# Fitting a helical minibinder to an HK97 gp10 family phage protein

The site on this HK97 gp10 family phage protein from Armatimonadota is a largely nonpolar, helical surface bordered by glutamates, arginines and lysine. A binder has to cover the greasy part without crowding it, while accommodating charges of both signs at the rim. All structures and binding effects described here were computed, not measured.

Target sequence: MPEEHDLVSMGVAAALARELASDAKEFVPGLCRVLQQGLPESTEVILSGGFLSRKTVSGVRVSLGDFQYEIDSGAKGQIRATRTHVVRGISLKSEPLDIETWIEEVGAAIEERMRSNARTKAALSGLLNL

Starting 80-residue minibinder: DRALEVIDEGLEKAKKYGNEKAYKILEELKKEVEKLKKSGNKEKLKYAAAFTLLIAIIILAIIKLQEEEEEEKKKKKKNN

A model of the two together, with the target as the first chain:
């Protein structure tokens, strides 16, 4: 079995270069890879495609406290970023965010998770070869 | 750009705390973002910058946590 660690440990620069060579459709899969590695129990991958066609990654949803942060590709490929207030499985309010705000809020929540969960810090340090 | 700001903050802290691995990664990220700015491809820059911002935030958080762990060890070892 090839070492998945070796592919991930190629470093952030290699991963970024690969994402930079891609169009907007590769942005969401890249986010999924990072978030699933660091927050596997909090990250849901959103798939699209018919039941007769291959399913592809079209979005990611991250559950961080009482909020779900979602990025997805719309029908025409536009990227949409939202934050939804969810209490006990009930969606209370959904707000659109610009992408940078979405990233900053998710990043801040990841930092908080790393302070309270050593496994989260270890997973992300390993992903980034730190 | 916001990604570059976070990268620069991370570079300062990595240098201050001697984290050469984090410094090197951040330096490479900065180089790639600067290269994209020169290319003029604004759509790729937008998404690459957003992805880079997330990575930089995570790296900065790891540096902060390593600093806090070392300070706690110093307090236990030498009670000031």
């Amino acid at each position: 079995m090839p070492e998945e660690h070796d592919l991930v440990s190629m470093g952030v620069a290699a991963a970024l270069a690969r994402e930079l060579a891609s169009d907007a459709k590769e942005f969401v899969p890249g986010l999924c890879r990072v978030l699933q590695q660091g927050l596997p129990e909090s990250t849901e991958v959103i798939l699209s495609g018919g039941f007769l066609s291959r399913k592809t990654v079209s979005g990611v949803r991250v559950s961080l406290g009482d909020f779900q942060y979602e990025i997805d590709s719309g029908a025409k490929g536009q990227i949409r970023a939202t934050r939804t207030h969810v209490v006990r499985g009930i969606s209370l309010k959904s707000e659109p965010l610009d992408i940078e705000t979405w990233i900053e809020e998710v990043g801040a929540a990841i930092e908080e998770r790393m302070r309270s969960n050593a496994r989260t810090k270890a997973a992300l340090s390993g992903l980034l070869n730190l | 750009d916001r990604a570059l700001e976070v990268i620069d903050e991370g570079l300062e802290k990595a240098k201050k705390y001697g984290n050469e691995k984090a410094y090197k990664i951040l330096e490479e990220l900065k180089k790639e973002v600067e290269k994209l700015k020169k290319s003029g491809n604004k759509e790729k820059l937008k998404y690459a910058a957003a992805f880079t911002l997330l990575i930089a935030i995570i790296i900065l958080a790891i540096i902060k946590l390593q600093e806090e762990e070392e300070e706690e060890k110093k307090k236990k070892k030498k009670n000031n």

At the start, binder helix 3 supplied most of the interface, laying nonpolar side chains along the target and ending in salt bridges to target E111, R115 and K121. Each variant was made from, and compared with, the best design so far, called the parent. Swaps always refer to binder residues.

## R2A+E32K+A48S

R2A+E32K+A48S was predicted to be harmless, with no real gain. In helix 1, A2 gave up the arginine's salt bridge to target E104 and rested against E100. In helix 2, K32 reached target L16 and L20, where the glutamate had no steady partner, while S48 in helix 3 kept its contact with L20. Gains and losses may have cancelled, and the parent stayed.

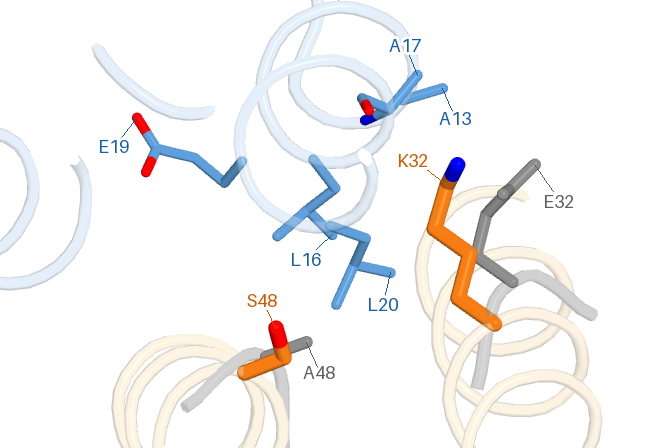
E32K and A48S near target L16, A17 and L20, with old side chains in gray, new ones in orange and target residues in blue. The close-ups each come from a single predicted structure, whose polar contacts are dashed; the discussion ignores those that don't recur across predictions.

## A50V

On its own, A50V was predicted to be harmful. The helix 3 alanine lay against target F27 and I99, and valine added I103. Touching more did not mean fitting better: the space probably suits a methyl group more than a branched side chain.

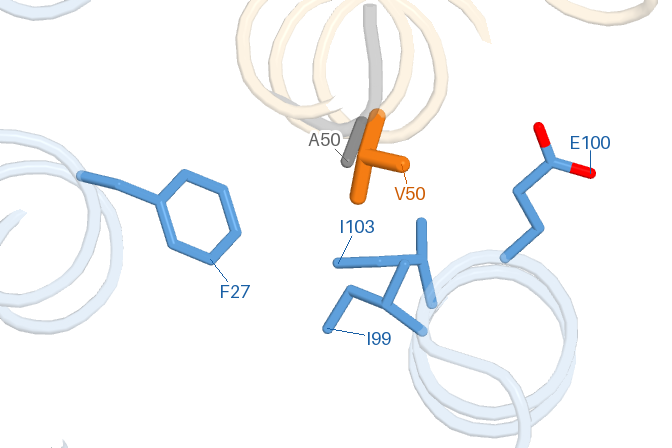
A50V beside target F27, I99 and I103.

## I57M

The model judged I57M helpful. Both side chains lay on target E104 and G107, so the contacts alone did not explain the gain. Methionine is flexible and unbranched, and may settle more easily over the shallow surface at a glycine. This variant became the parent.

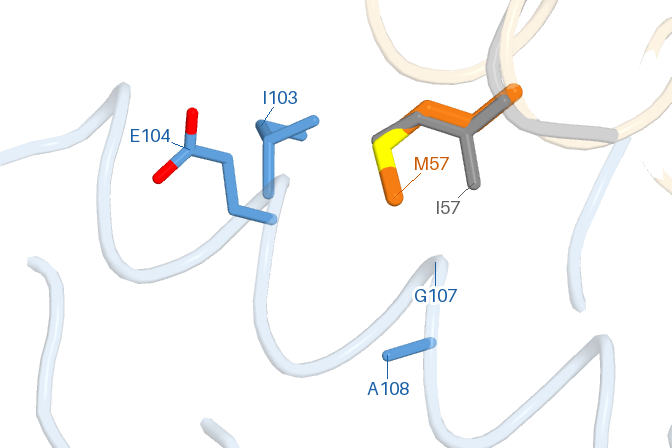
I57M beside target E104 and G107.

## A48G+I62P+E68D

The prediction for A48G+I62P+E68D, all in helix 3, was harmful. G48 only grazed target L20, and P62 kept M114 but lost the isoleucine's contacts with S125 and L130. D68 preserved the salt bridge to target R115, although binder E69 lost its bridge to K121. Glycine and proline both tend to destabilize helices, which may have compounded the thinner packing.

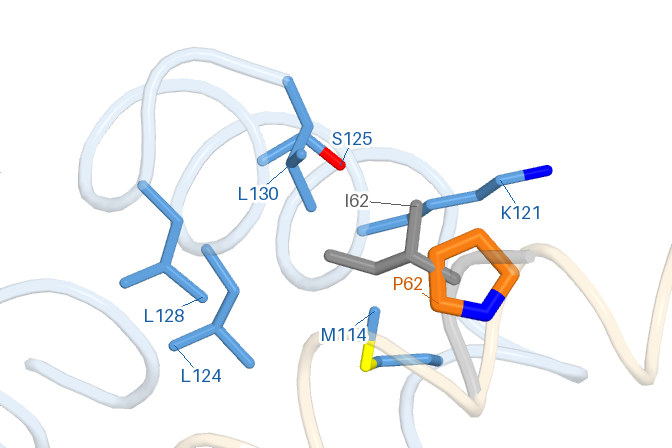
I62P near target M114, S125 and L130.

## E28F+M57K

E28F+M57K came out as neutral in the prediction. In helix 2, F28 settled onto target M10 and A14, which the glutamate had only brushed. K57 kept the methionine's partners and added a salt bridge to target E104. These apparently attractive contacts brought no net benefit, so neither swap was retained from this variant.

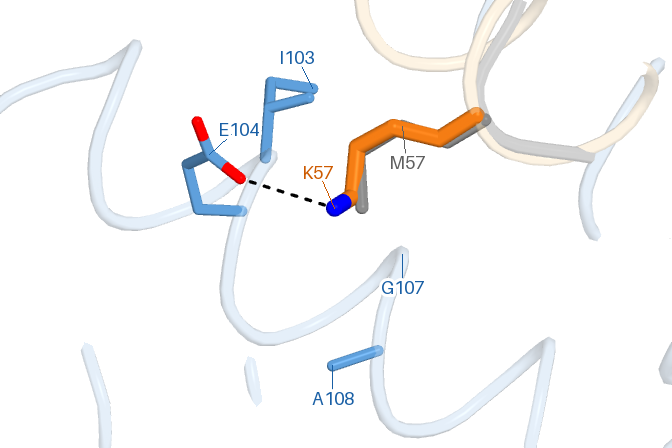
M57K beside target E104 and G107.

## E28F+V33I

Paired as E28F+V33I, the swaps were predicted to be helpful, and both entered the parent. F28 covered target M10, A13, A14 and A17, a nonpolar patch that plausibly suits a ring better than a carboxylate. Position 33 had no stable target contact as either valine or isoleucine. F28 was the more obvious contributor, with K57 perhaps masking its benefit earlier, but an indirect effect of I33 could not be excluded.

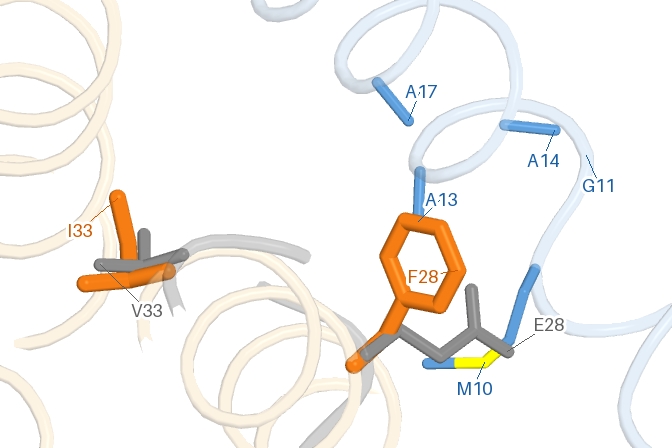
E28F and V33I, with target M10, A13, A14 and A17.

## K24A+L29H+A49S

K24A+L29H+A49S was also computed to be helpful. Shortening residue 24 largely withdrew it from target M10, while H29 met A14 where leucine had only skimmed L20. Residue 49 had no steady target partner before or after.

Nearby, binder K21 gained a hydrogen bond to the backbone of target N129, and binder F28 reached L7. Helix 2 may have seated itself better, though no single swap could take the credit. All three were carried forward.

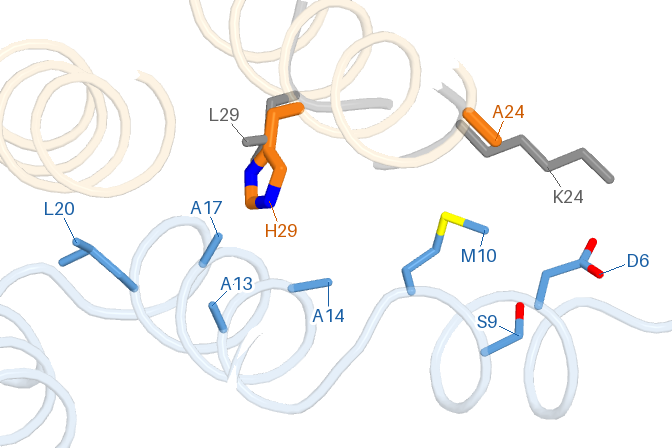
L29H and K24A near target M10, A14 and L20.

## F28E+F51I+L65R

The model found F28E+F51I+L65R severely harmful. E28 all but abandoned the ring's patch on target L7, M10, A14 and R18. In helix 3, F51 had spanned target L16, A17, L20, F27, G30 and V34, whereas isoleucine reached only L20, F27 and L31. R65 kept target K121 but lost M114 and R115. All three swaps reduced packing, so the cost may have been shared.

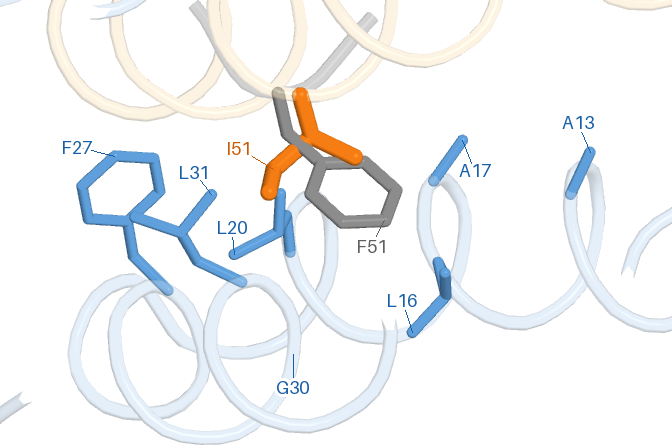
F51I among target L16, L20, F27 and L31.

## E32N+K44F+Y47I

A harmful effect was predicted for E32N+K44F+Y47I. In this parent, E32 formed a salt bridge with target R18, which neutral asparagine could not maintain. Early in helix 3, F44 traded a hydrogen bond to the backbone of target S22 for packing on A21, S22 and A24. I47 kept target F27 and I79 but lost the tyrosine's contact with I99. The added packing apparently did not repay these losses.

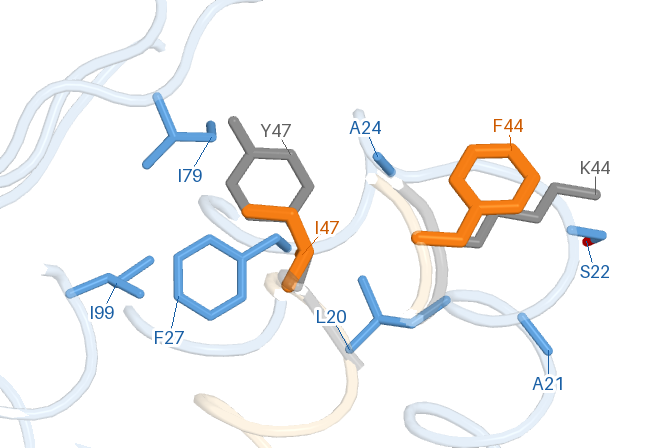
Y47I and K44F near target S22, F27, I79 and I99.

## I25M+L54F

I25M+L54F was harmless by prediction, but no advance. M25 added target L128 and N129 to the isoleucine's M10 and L130. F54 extended beyond target I103 to L31, V34, L35 and I110. Meanwhile, binder I58 lost target I110 and binder I59 lost L128, so the new side chains may have mostly redistributed the packing. The parent was kept.

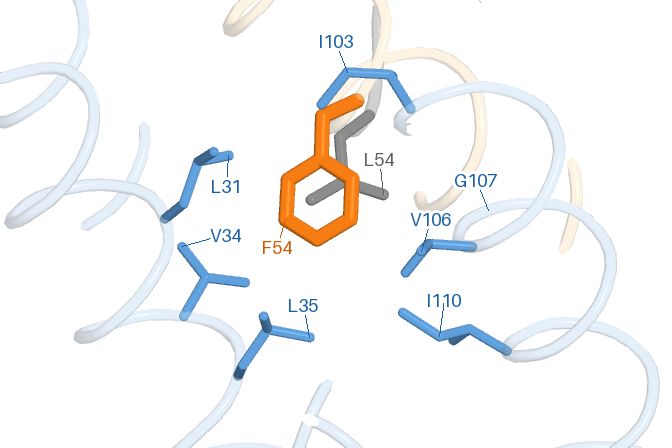
L54F among target L31, V34, I103 and I110.

## E32R+A50V+E68V

Together, E32R+A50V+E68V were predicted to be very harmful. R32 hydrogen-bonded to the backbone of target A17, but replaced the salt bridge to R18 with a like-charged neighbor. V68 lost the bridge to target R115, and V50 reached beyond F27 to I99 and E100. Removing acidic partners of target arginines probably added to the cost already seen for A50V.

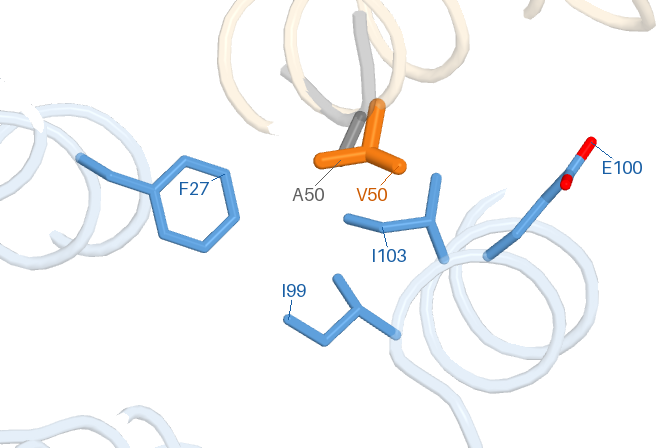
A50V near target F27, I99 and E100.

## E43H

E43H made no appreciable difference to predicted binding. The helix 3 glutamate had no steady target contact, and histidine only brushed target A24. The position seemed too peripheral to matter much, and E43 stayed.

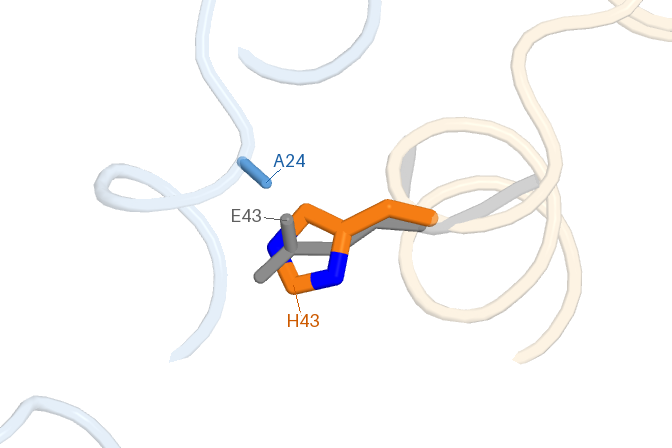
E43H near target A24.

## R2Y+I25W

For R2Y+I25W, the computed effect was harmful. Y2 lay against target E104 but could not form the arginine's salt bridge. W25 merely grazed target M10 and A14, where isoleucine had rested on M10 and L130. Binder F28 also lost M10 and A14, suggesting that the bulky indole disturbed its neighbor's seat.

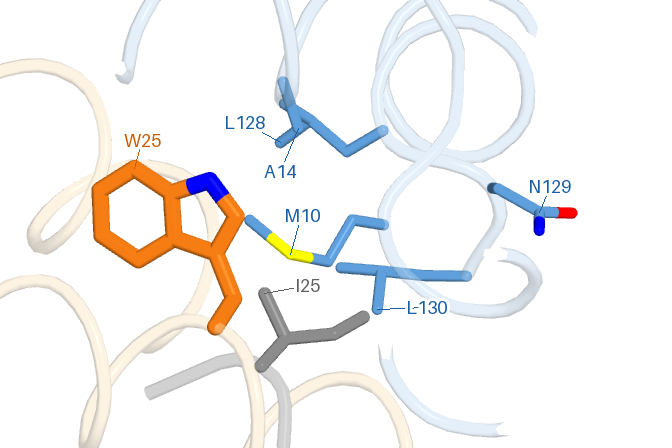
I25W near target M10, A14 and L130.

## A24L

The single swap A24L was predicted to be harmless. Like alanine, leucine made only glancing contact with target M10. The extra nonpolar bulk found little to cover, and A24 remained.

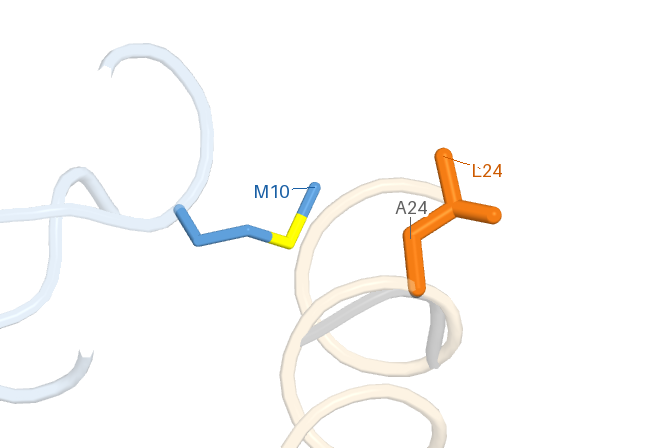
A24L near target M10.

## R2Q+F28E+A50V

R2Q+F28E+A50V was strongly harmful in the model. Q2 replaced the salt bridge to target E104 with a hydrogen bond, and V50 again pressed on F27, I99 and E100. E28 gained a salt bridge to target R18 but surrendered the ring's packing on L7, M10 and A14. The new ion pair did not rescue the combination, consistent with this patch preferring nonpolar cover.

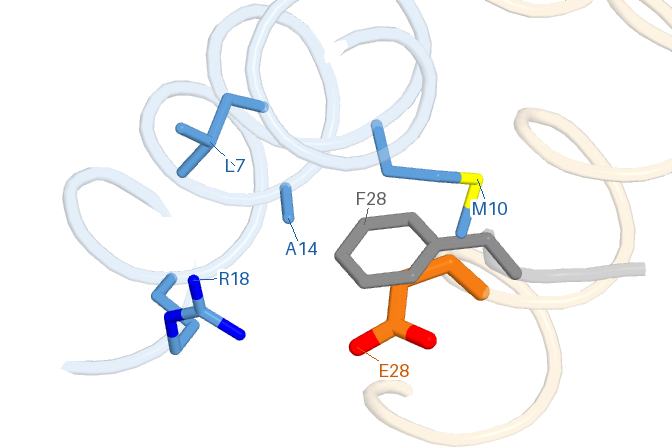
F28E beside target L7, M10, A14 and R18.

## F51P

Alone, F51P was predicted to be highly harmful. Proline touched target L20, F27 and L31, but left L16, A17, G30 and V34, which the phenylalanine had covered. Binder K21, I25 and H29 lost contacts too. Both an underfilled pocket and a distorted helix 3 were plausible causes, since proline is small and lacks a backbone NH.

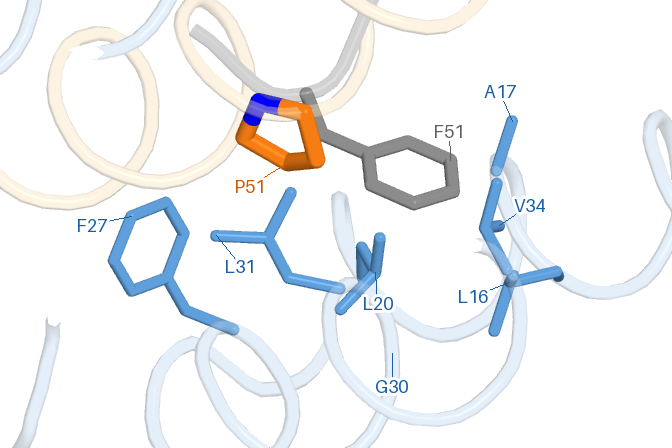
F51P among target L16, L20, F27 and V34.

## L36V

The prediction for L36V was neutral. Leucine and valine both rested on target A21, so this helix 2 contact apparently did not need the longer side chain. The parent kept L36.

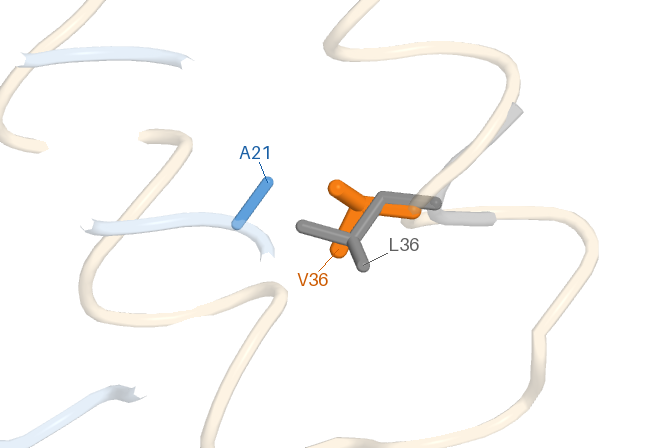
L36V beside target A21.

## H29V+K44L+M57Y

Computed binding suffered with H29V+K44L+M57Y, a harmful combination. V29 lost the histidine's contact with target A14 and only skimmed A17. L44 exchanged the hydrogen bond to target S22 for packing along A21 to A24. Y57 kept target E104 but lost G107, perhaps because a rigid ring followed that surface less well than methionine. The individual costs could not be separated.

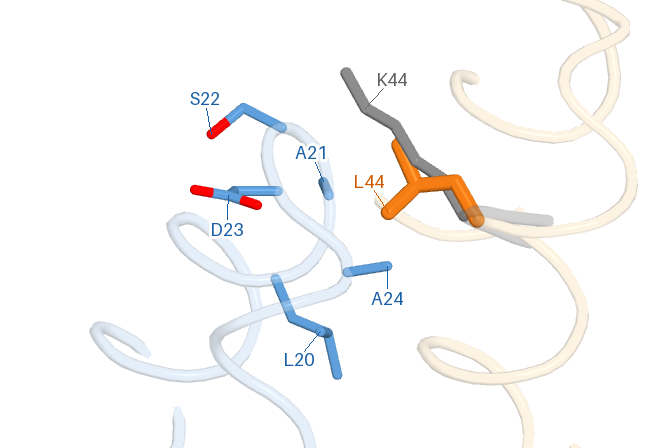
K44L beside target A21, S22, D23 and A24.

## K21N+F51T+I62N

K21N+F51T+I62N was predicted to be very harmful. N21 kept the hydrogen bond to the backbone of target N129 but lost the lysine's other contacts with it. T51 retained only target L20, and N62 hydrogen-bonded to S125 while leaving M114. Small polar side chains at 51 and 62 probably left too much greasy surface uncovered.

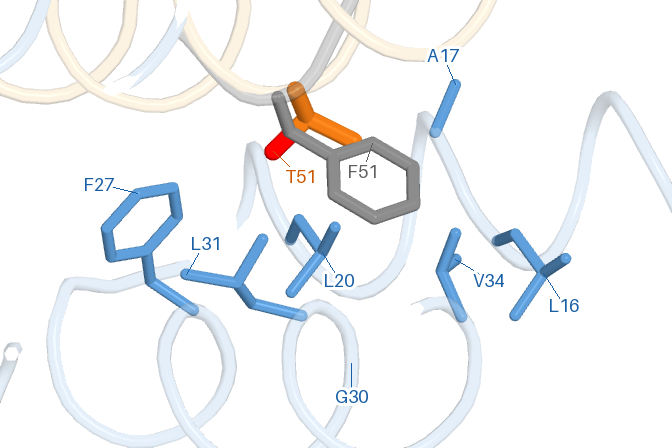
F51T among target L16, L20, F27 and V34.

## What this target wants from a binder

The best design carried K24A+E28F+L29H+V33I+A49S+I57M. It was predicted to bind far better than the starting design, with a confidently modelled interface.

Final sequence: DRALEVIDEGLEKAKKYGNEKAYAILEFHKKEIEKLKKSGNKEKLKYASAFTLLIAMIILAIIKLQEEEEEEKKKKKKNN

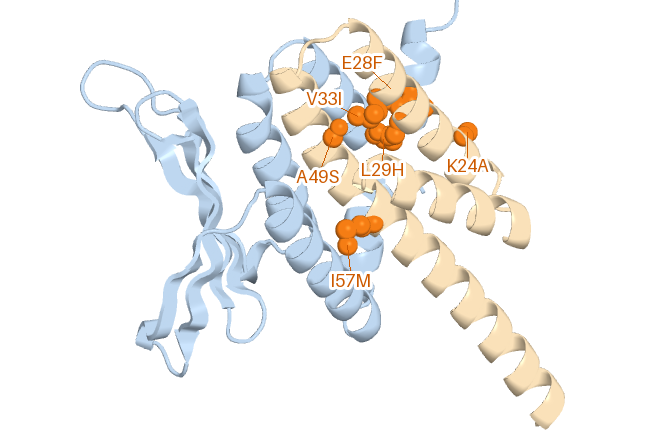
The final complex, with the target in pale blue, the binder in pale orange and side chains that differ from the start as orange spheres.

The predictions favor a nonpolar face on binder helix 3, shaped to each part of the site. They favor a large ring at 51 over target L20, F27 and V34, a small alanine at 50, and flexible methionine at 57 over G107. Each of these preferences had support from a single swap. Binder Y47, L54, I55, I58, I59, I62 and L65 completed that face.

On helix 2, the predictions favor phenylalanine at 28 and a moderately sized nonpolar residue at 25, both against target M10. At the rim, they favor keeping binder R2 with target E104, E32 with R18, and E68 with R115, along with the hydrogen bonds from binder K21 and K44. This evidence came from combined swaps and is less certain. Binder positions 24, 36 and 43 tolerated the swaps tried singly there.

The predictions argue against proline within helix 3, valine at 50, tryptophan at 25, and small or polar replacements at 28, 51 and 62. An added contact or salt bridge was not enough on its own: the favored designs kept the nonpolar surface covered with side chains that fitted it.